# Side-chain swaps in an antibody Fv against a halobacterial output domain protein

The target is a halobacterial output domain-containing protein from Halobacteria, and the sequence here may be just one domain of it.

Target sequence: MTFNRETGTYWAEFDGCALQPAVAVVYAVAEASQTDPLSLPPLQSVLDAEALNALVETNKNSQSQTDITVSFEYADHHVVLKEHGRIVITPPSAENR

Starting Fv: VH: QVQLVQSGAEVKKPGSSVKVSCKASGGSYSNYIISWVRQAPGQGLEWMGGIFPIFRNTNYAQKFQGRVTITADESTSTAYMELSSLRSEDTAVYYCARSPVFKRESNDEVWGQGTTVTVSS VL: QSVLTQPPSVSEAPRQRVTISCSGSSSNIGDHSVNWYQQLPGKAPKLLIYYDNNRASGVSDRFSGSKSGTSASLAISGLQSEDEADYYCAASDESLSGHVFGGGTQLTVL

H: and L: mark the binder's heavy and light chains, and residues without a prefix are the target's. Numbering runs sequentially along each chain.

The site combines a largely hydrophobic helical surface, including V23, V26, Y27, P37 and L38, with a more polar strand and loop from A12 to Q20. CDR-H2 lies mainly on the helical surface, CDR-H3 reaches from Y27 to E13, and the light chain meets E13, D15 and C17. All structures and binding effects here are computed, not measured. Each mutant is compared with its parent, the best design so far.

## 1. H:F55I

H:F55I sends computed binding sharply down. In the parent, this CDR-H2 phenylalanine lies across V23, V26, Y27, P37 and L38. The mutant cannot be placed reliably on the target, so its contacts are unknown. Isoleucine is still hydrophobic, but it branches right next to the backbone, a shape that may fit this spot poorly.

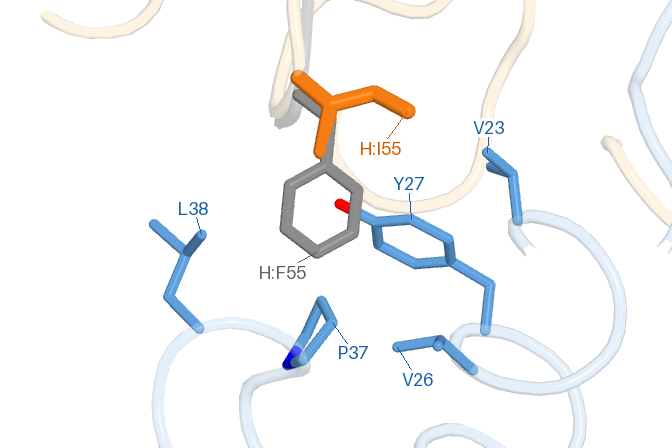
H:F55I, with the old side chain in gray, the new one in orange, and target residues V23, V26, Y27, P37 and L38 in blue. Throughout, dashed lines are the polar contacts of just the one model drawn; the discussion ignores those that don't recur across predictions.

## 2. H:I54L

With H:I54L, computed binding goes up. Both side chains rest against Y27, P37 and L38, while over in CDR-H3, H:F102 gains contact with E31. Leucine has the same volume as isoleucine but branches one carbon farther out, which may let the loop settle more comfortably. This mutant becomes the parent.

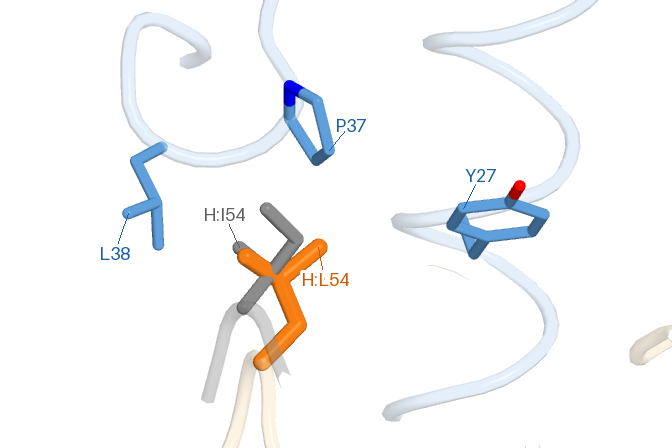
H:I54L beside target residues Y27, P37 and L38.

## 3. H:F52M

Computed binding goes down with H:F52M. The parent's CDR-H2 ring touches L19, V23 and Y27, whereas methionine lets go of V23. Elsewhere, H:F55 loses P37, H:N57 loses L19 and H:V101 loses Y27, although H:F102 gains A24 and H:K103 gains a backbone hydrogen bond with M1. The rigid ring may organize its neighbors better than a flexible chain does, and it stays.

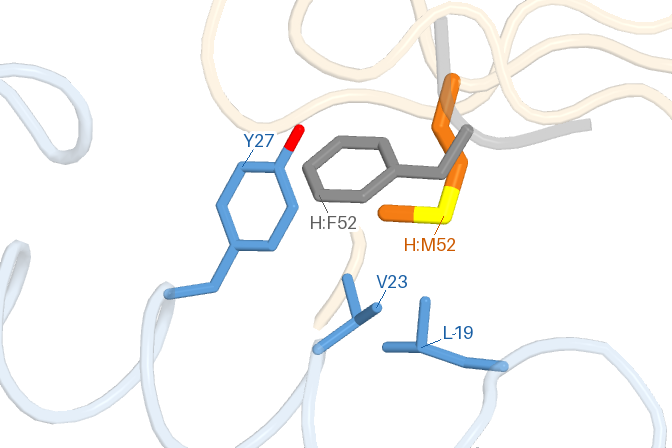
H:F52M with target residues L19, V23 and Y27.

## 4. H:F102A

The swap H:F102A brings a large drop in computed binding. This CDR-H3 phenylalanine sits among M1, A12, F14, Y27, A28 and E31, bridging strand and helix. The alanine mutant yields no trustworthy bound structure to inspect, but a methyl group presumably leaves most of that space empty. Phenylalanine is retained.

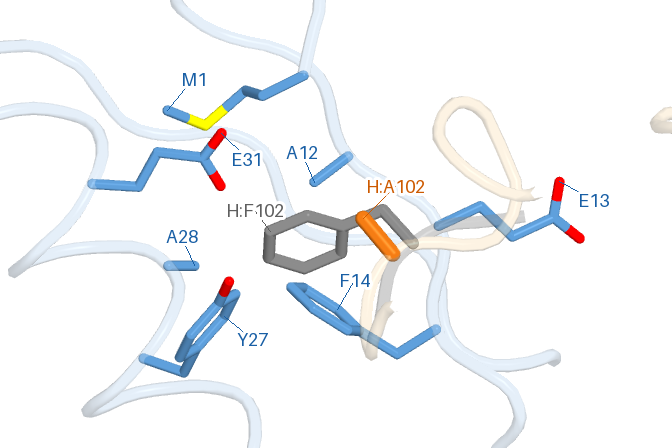
H:F102A among target residues M1, A12, F14, Y27, A28 and E31.

## 5. L:E94Y

L:E94Y leaves computed binding about level. The glutamate in CDR-L3 hydrogen-bonds to the target's H84, and tyrosine leans on K60 instead. One peripheral contact seems to replace another of similar worth, and the swap is not kept.

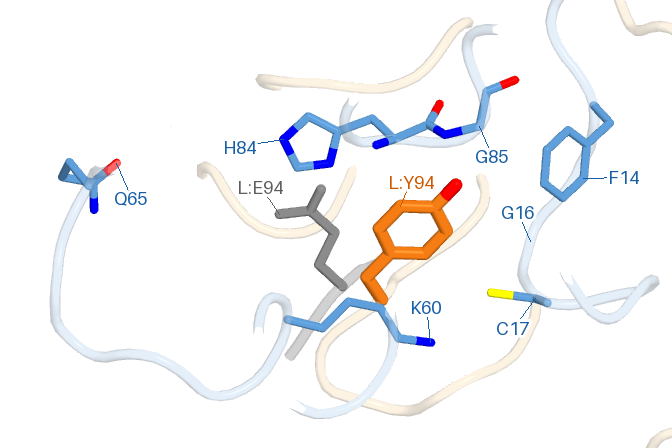
L:E94Y near target residues C17, K60 and H84.

## 6. H:N57L

For H:N57L, computed binding falls. In the current parent, this CDR-H2 asparagine touches L19 and hydrogen-bonds to the backbone of Q20. Leucine cannot make that bond and contacts V23 instead. The new hydrophobic contact apparently does not repay the lost fit against the target's loop, so asparagine remains.

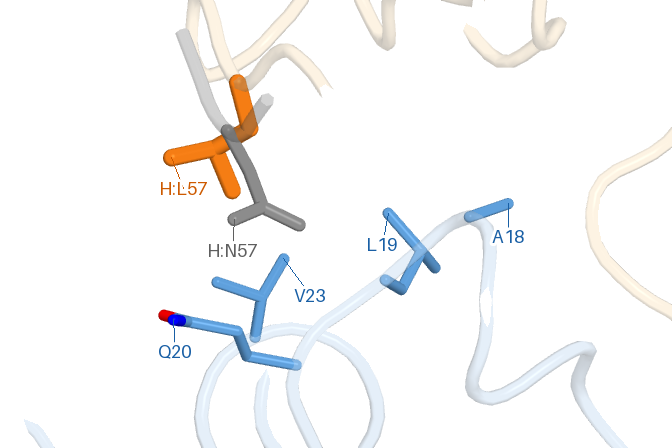
H:N57L alongside target residues A18, L19, Q20 and V23.

## 7. H:V101L

Computed binding drops steeply with H:V101L. Valine in CDR-H3 sits against Y27, and leucine keeps that contact while reaching L19. Meanwhile H:F102 loses E31, and H:E105 no longer lies close to that same glutamate, which should ease repulsion.

These contacts do not explain so large a drop. The longer side chain may disturb the loop carrying H:F102, but that is a guess. The parent keeps valine.

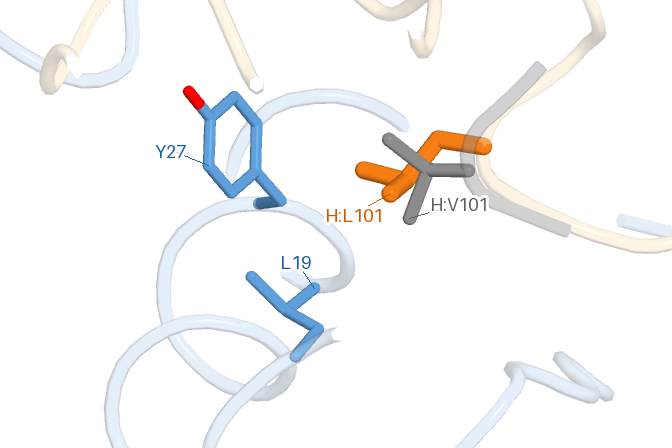
H:V101L with target residues L19 and Y27.

## 8. L:H32Y

L:H32Y makes little difference to computed binding. The CDR-L1 histidine only grazes the target's H84, and tyrosine is just as tenuously in touch with K60. The hydrogen bond from L:E94 to H84 also disappears, suggesting that it contributes little. The parent is unchanged.

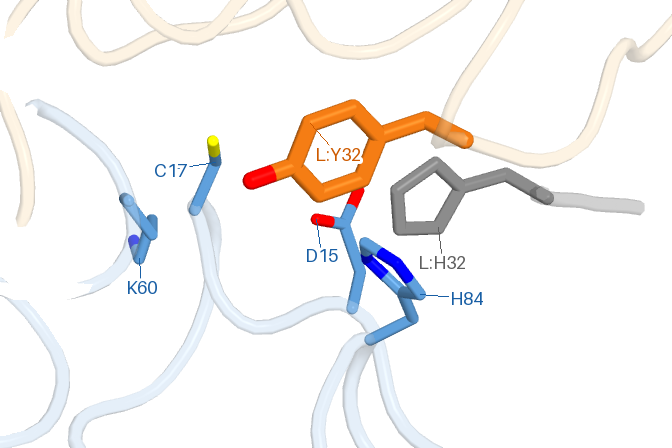
L:H32Y near target residues D15, C17, K60 and H84.

## 9. L:S97V

Computed binding holds steady with L:S97V. At this CDR-L3 position, serine and valine alike merely brush C17 and E57, probably too lightly for added hydrophobicity to matter. A new contact between H:I33 and L19 brings no evident benefit, and the swap is left behind.

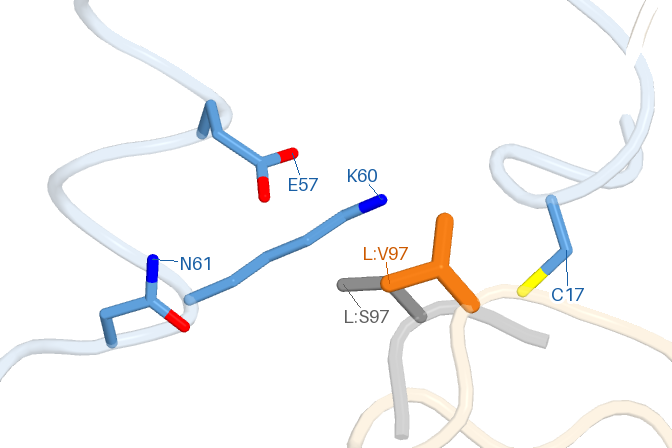
L:S97V with target residues C17, E57, K60 and N61.

## 10. H:N57T

After H:N57T, computed binding is about the same. Threonine gives up the hydrogen bond to the Q20 backbone and only skims L19 and V23. Losing that bond therefore seems insufficient to explain the leucine result. A small polar residue may simply be accommodated where a bulkier hydrophobic one is not. The parent still carries asparagine.

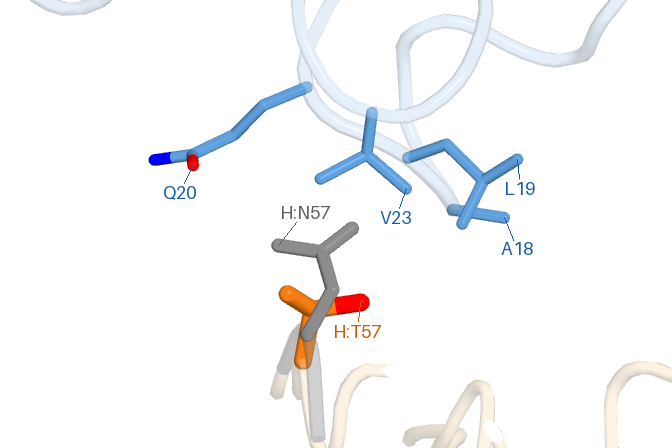
H:N57T beside target residues A18, L19, Q20 and V23.

## 11. H:L54M

H:L54M gives no clear change in computed binding. Methionine preserves leucine's contacts with Y27 and P37 but loses L38, and H:F102 loses E31. The position appears to accept either hydrophobic chain, which also casts doubt on the E31 contact as the reason H:I54L helps. Leucine stays.

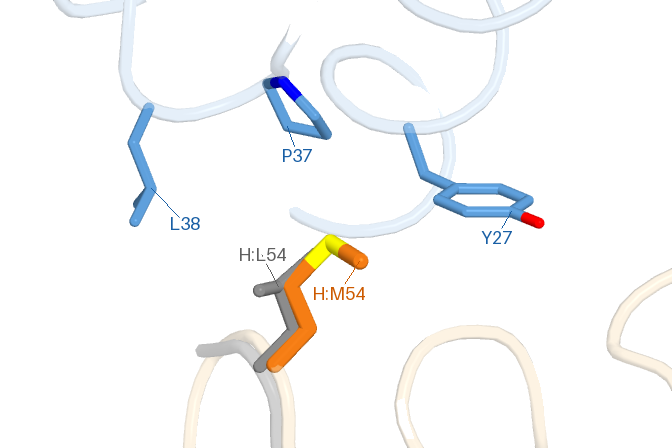
H:L54M against target residues Y27, P37 and L38.

## 12. L:S97R

With L:S97R, computed binding hardly moves. Where serine scarcely reaches C17 and E57, arginine forms a salt bridge with E57. At the rim of an interface, such a pair may only just repay the cost of shedding water and ordering a long side chain. The swap is not adopted.

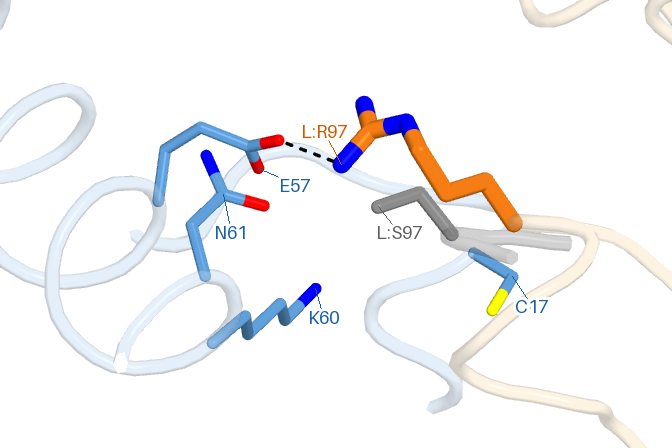
L:S97R near target residues C17, E57, K60 and N61.

## 13. H:N57I

H:N57I takes computed binding down. Like leucine, isoleucine trades the L19 contact and the Q20 backbone hydrogen bond for contact with V23, and here L:H99 also gains packing against D15. Threonine shares isoleucine's branching and is tolerated, so hydrophobic bulk beside a polar backbone is the likelier problem. Asparagine is kept.

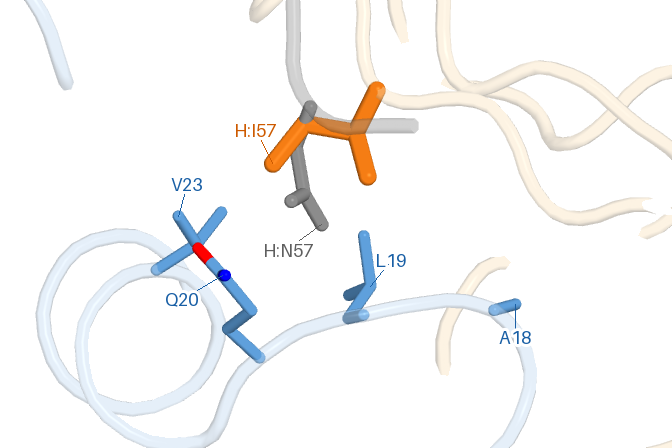
H:N57I with target residues A18, L19, Q20 and V23.

## 14. L:S97N

Computed binding is essentially unchanged by L:S97N. Asparagine keeps serine's glancing contact with E57 but not the one with C17, and H:E105 is no longer near the like charge of E31. With valine, arginine and asparagine all behaving like serine, this position seems to add little. The parent stands.

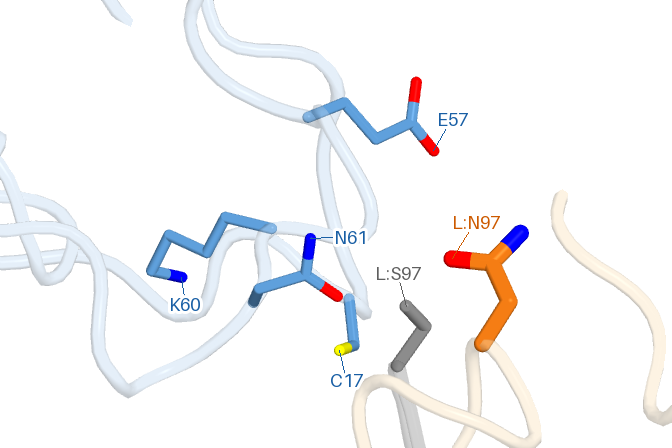
L:S97N alongside target residues C17, E57, K60 and N61.

## 15. H:F55L

H:F55L moves computed binding up. In this parent, phenylalanine contacts V23, V26, P37 and L38, and leucine keeps all but L38. H:L54 also loses L38, and L:E94 loses its hydrogen bond to H84, so the contacts alone do not explain the gain.

Given the steep drop with isoleucine, albeit in the starting design, shape is a plausible reason. Leucine, like phenylalanine, branches farther from the backbone, and its smaller end may nestle better into the patch. The swap is carried forward.

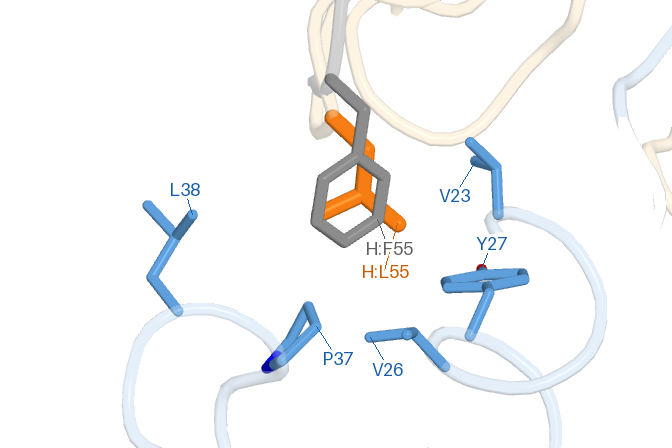
H:F55L among target residues V23, V26, Y27, P37 and L38.

## The final design and what the target wants

The best design overall carries H:I54L/H:F55L, and its computed binding is up from the start. Its interface is predicted with moderate confidence.

Final Fv: VH: QVQLVQSGAEVKKPGSSVKVSCKASGGSYSNYIISWVRQAPGQGLEWMGGIFPLLRNTNYAQKFQGRVTITADESTSTAYMELSSLRSEDTAVYYCARSPVFKRESNDEVWGQGTTVTVSS VL: QSVLTQPPSVSEAPRQRVTISCSGSSSNIGDHSVNWYQQLPGKAPKLLIYYDNNRASGVSDRFSGSKSGTSASLAISGLQSEDEADYYCAASDESLSGHVFGGGTQLTVL

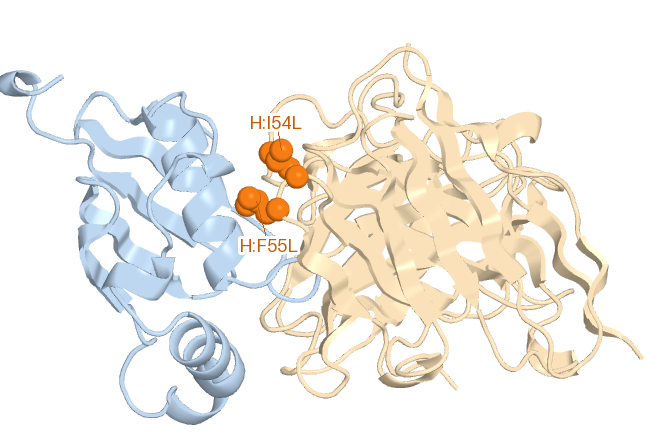
The whole final complex, with the target in pale blue, the binder in pale orange and the H:I54L/H:F55L side chains as orange spheres.

The predictions favor a closely fitted hydrophobic core from the heavy chain. That means phenylalanine at H:102 between strand and helix, phenylalanine at H:52 over L19, V23 and Y27, and a compact valine at H:101. Leucines at H:54 and H:55 suit the surface around P37, with methionine tolerated at H:54. Beside the Q20 backbone, H:57 does best with a small polar residue, asparagine or threonine.

The final model also retains polar contacts that no swap tests: H:K103 pairs with E13, L:S92 and L:H99 hydrogen-bond to D15, and H:N59 hydrogen-bonds to the C17 backbone.

The predictions argue against methionine at H:52, alanine at H:102, leucine at H:101, isoleucine at H:55 and bulky aliphatic residues at H:57. The swaps tried at the rim positions L:32, L:94 and L:97 leave computed binding flat, even with an added salt bridge. On this target, the predicted gains come from refining the shape of hydrophobic side chains already in the interface.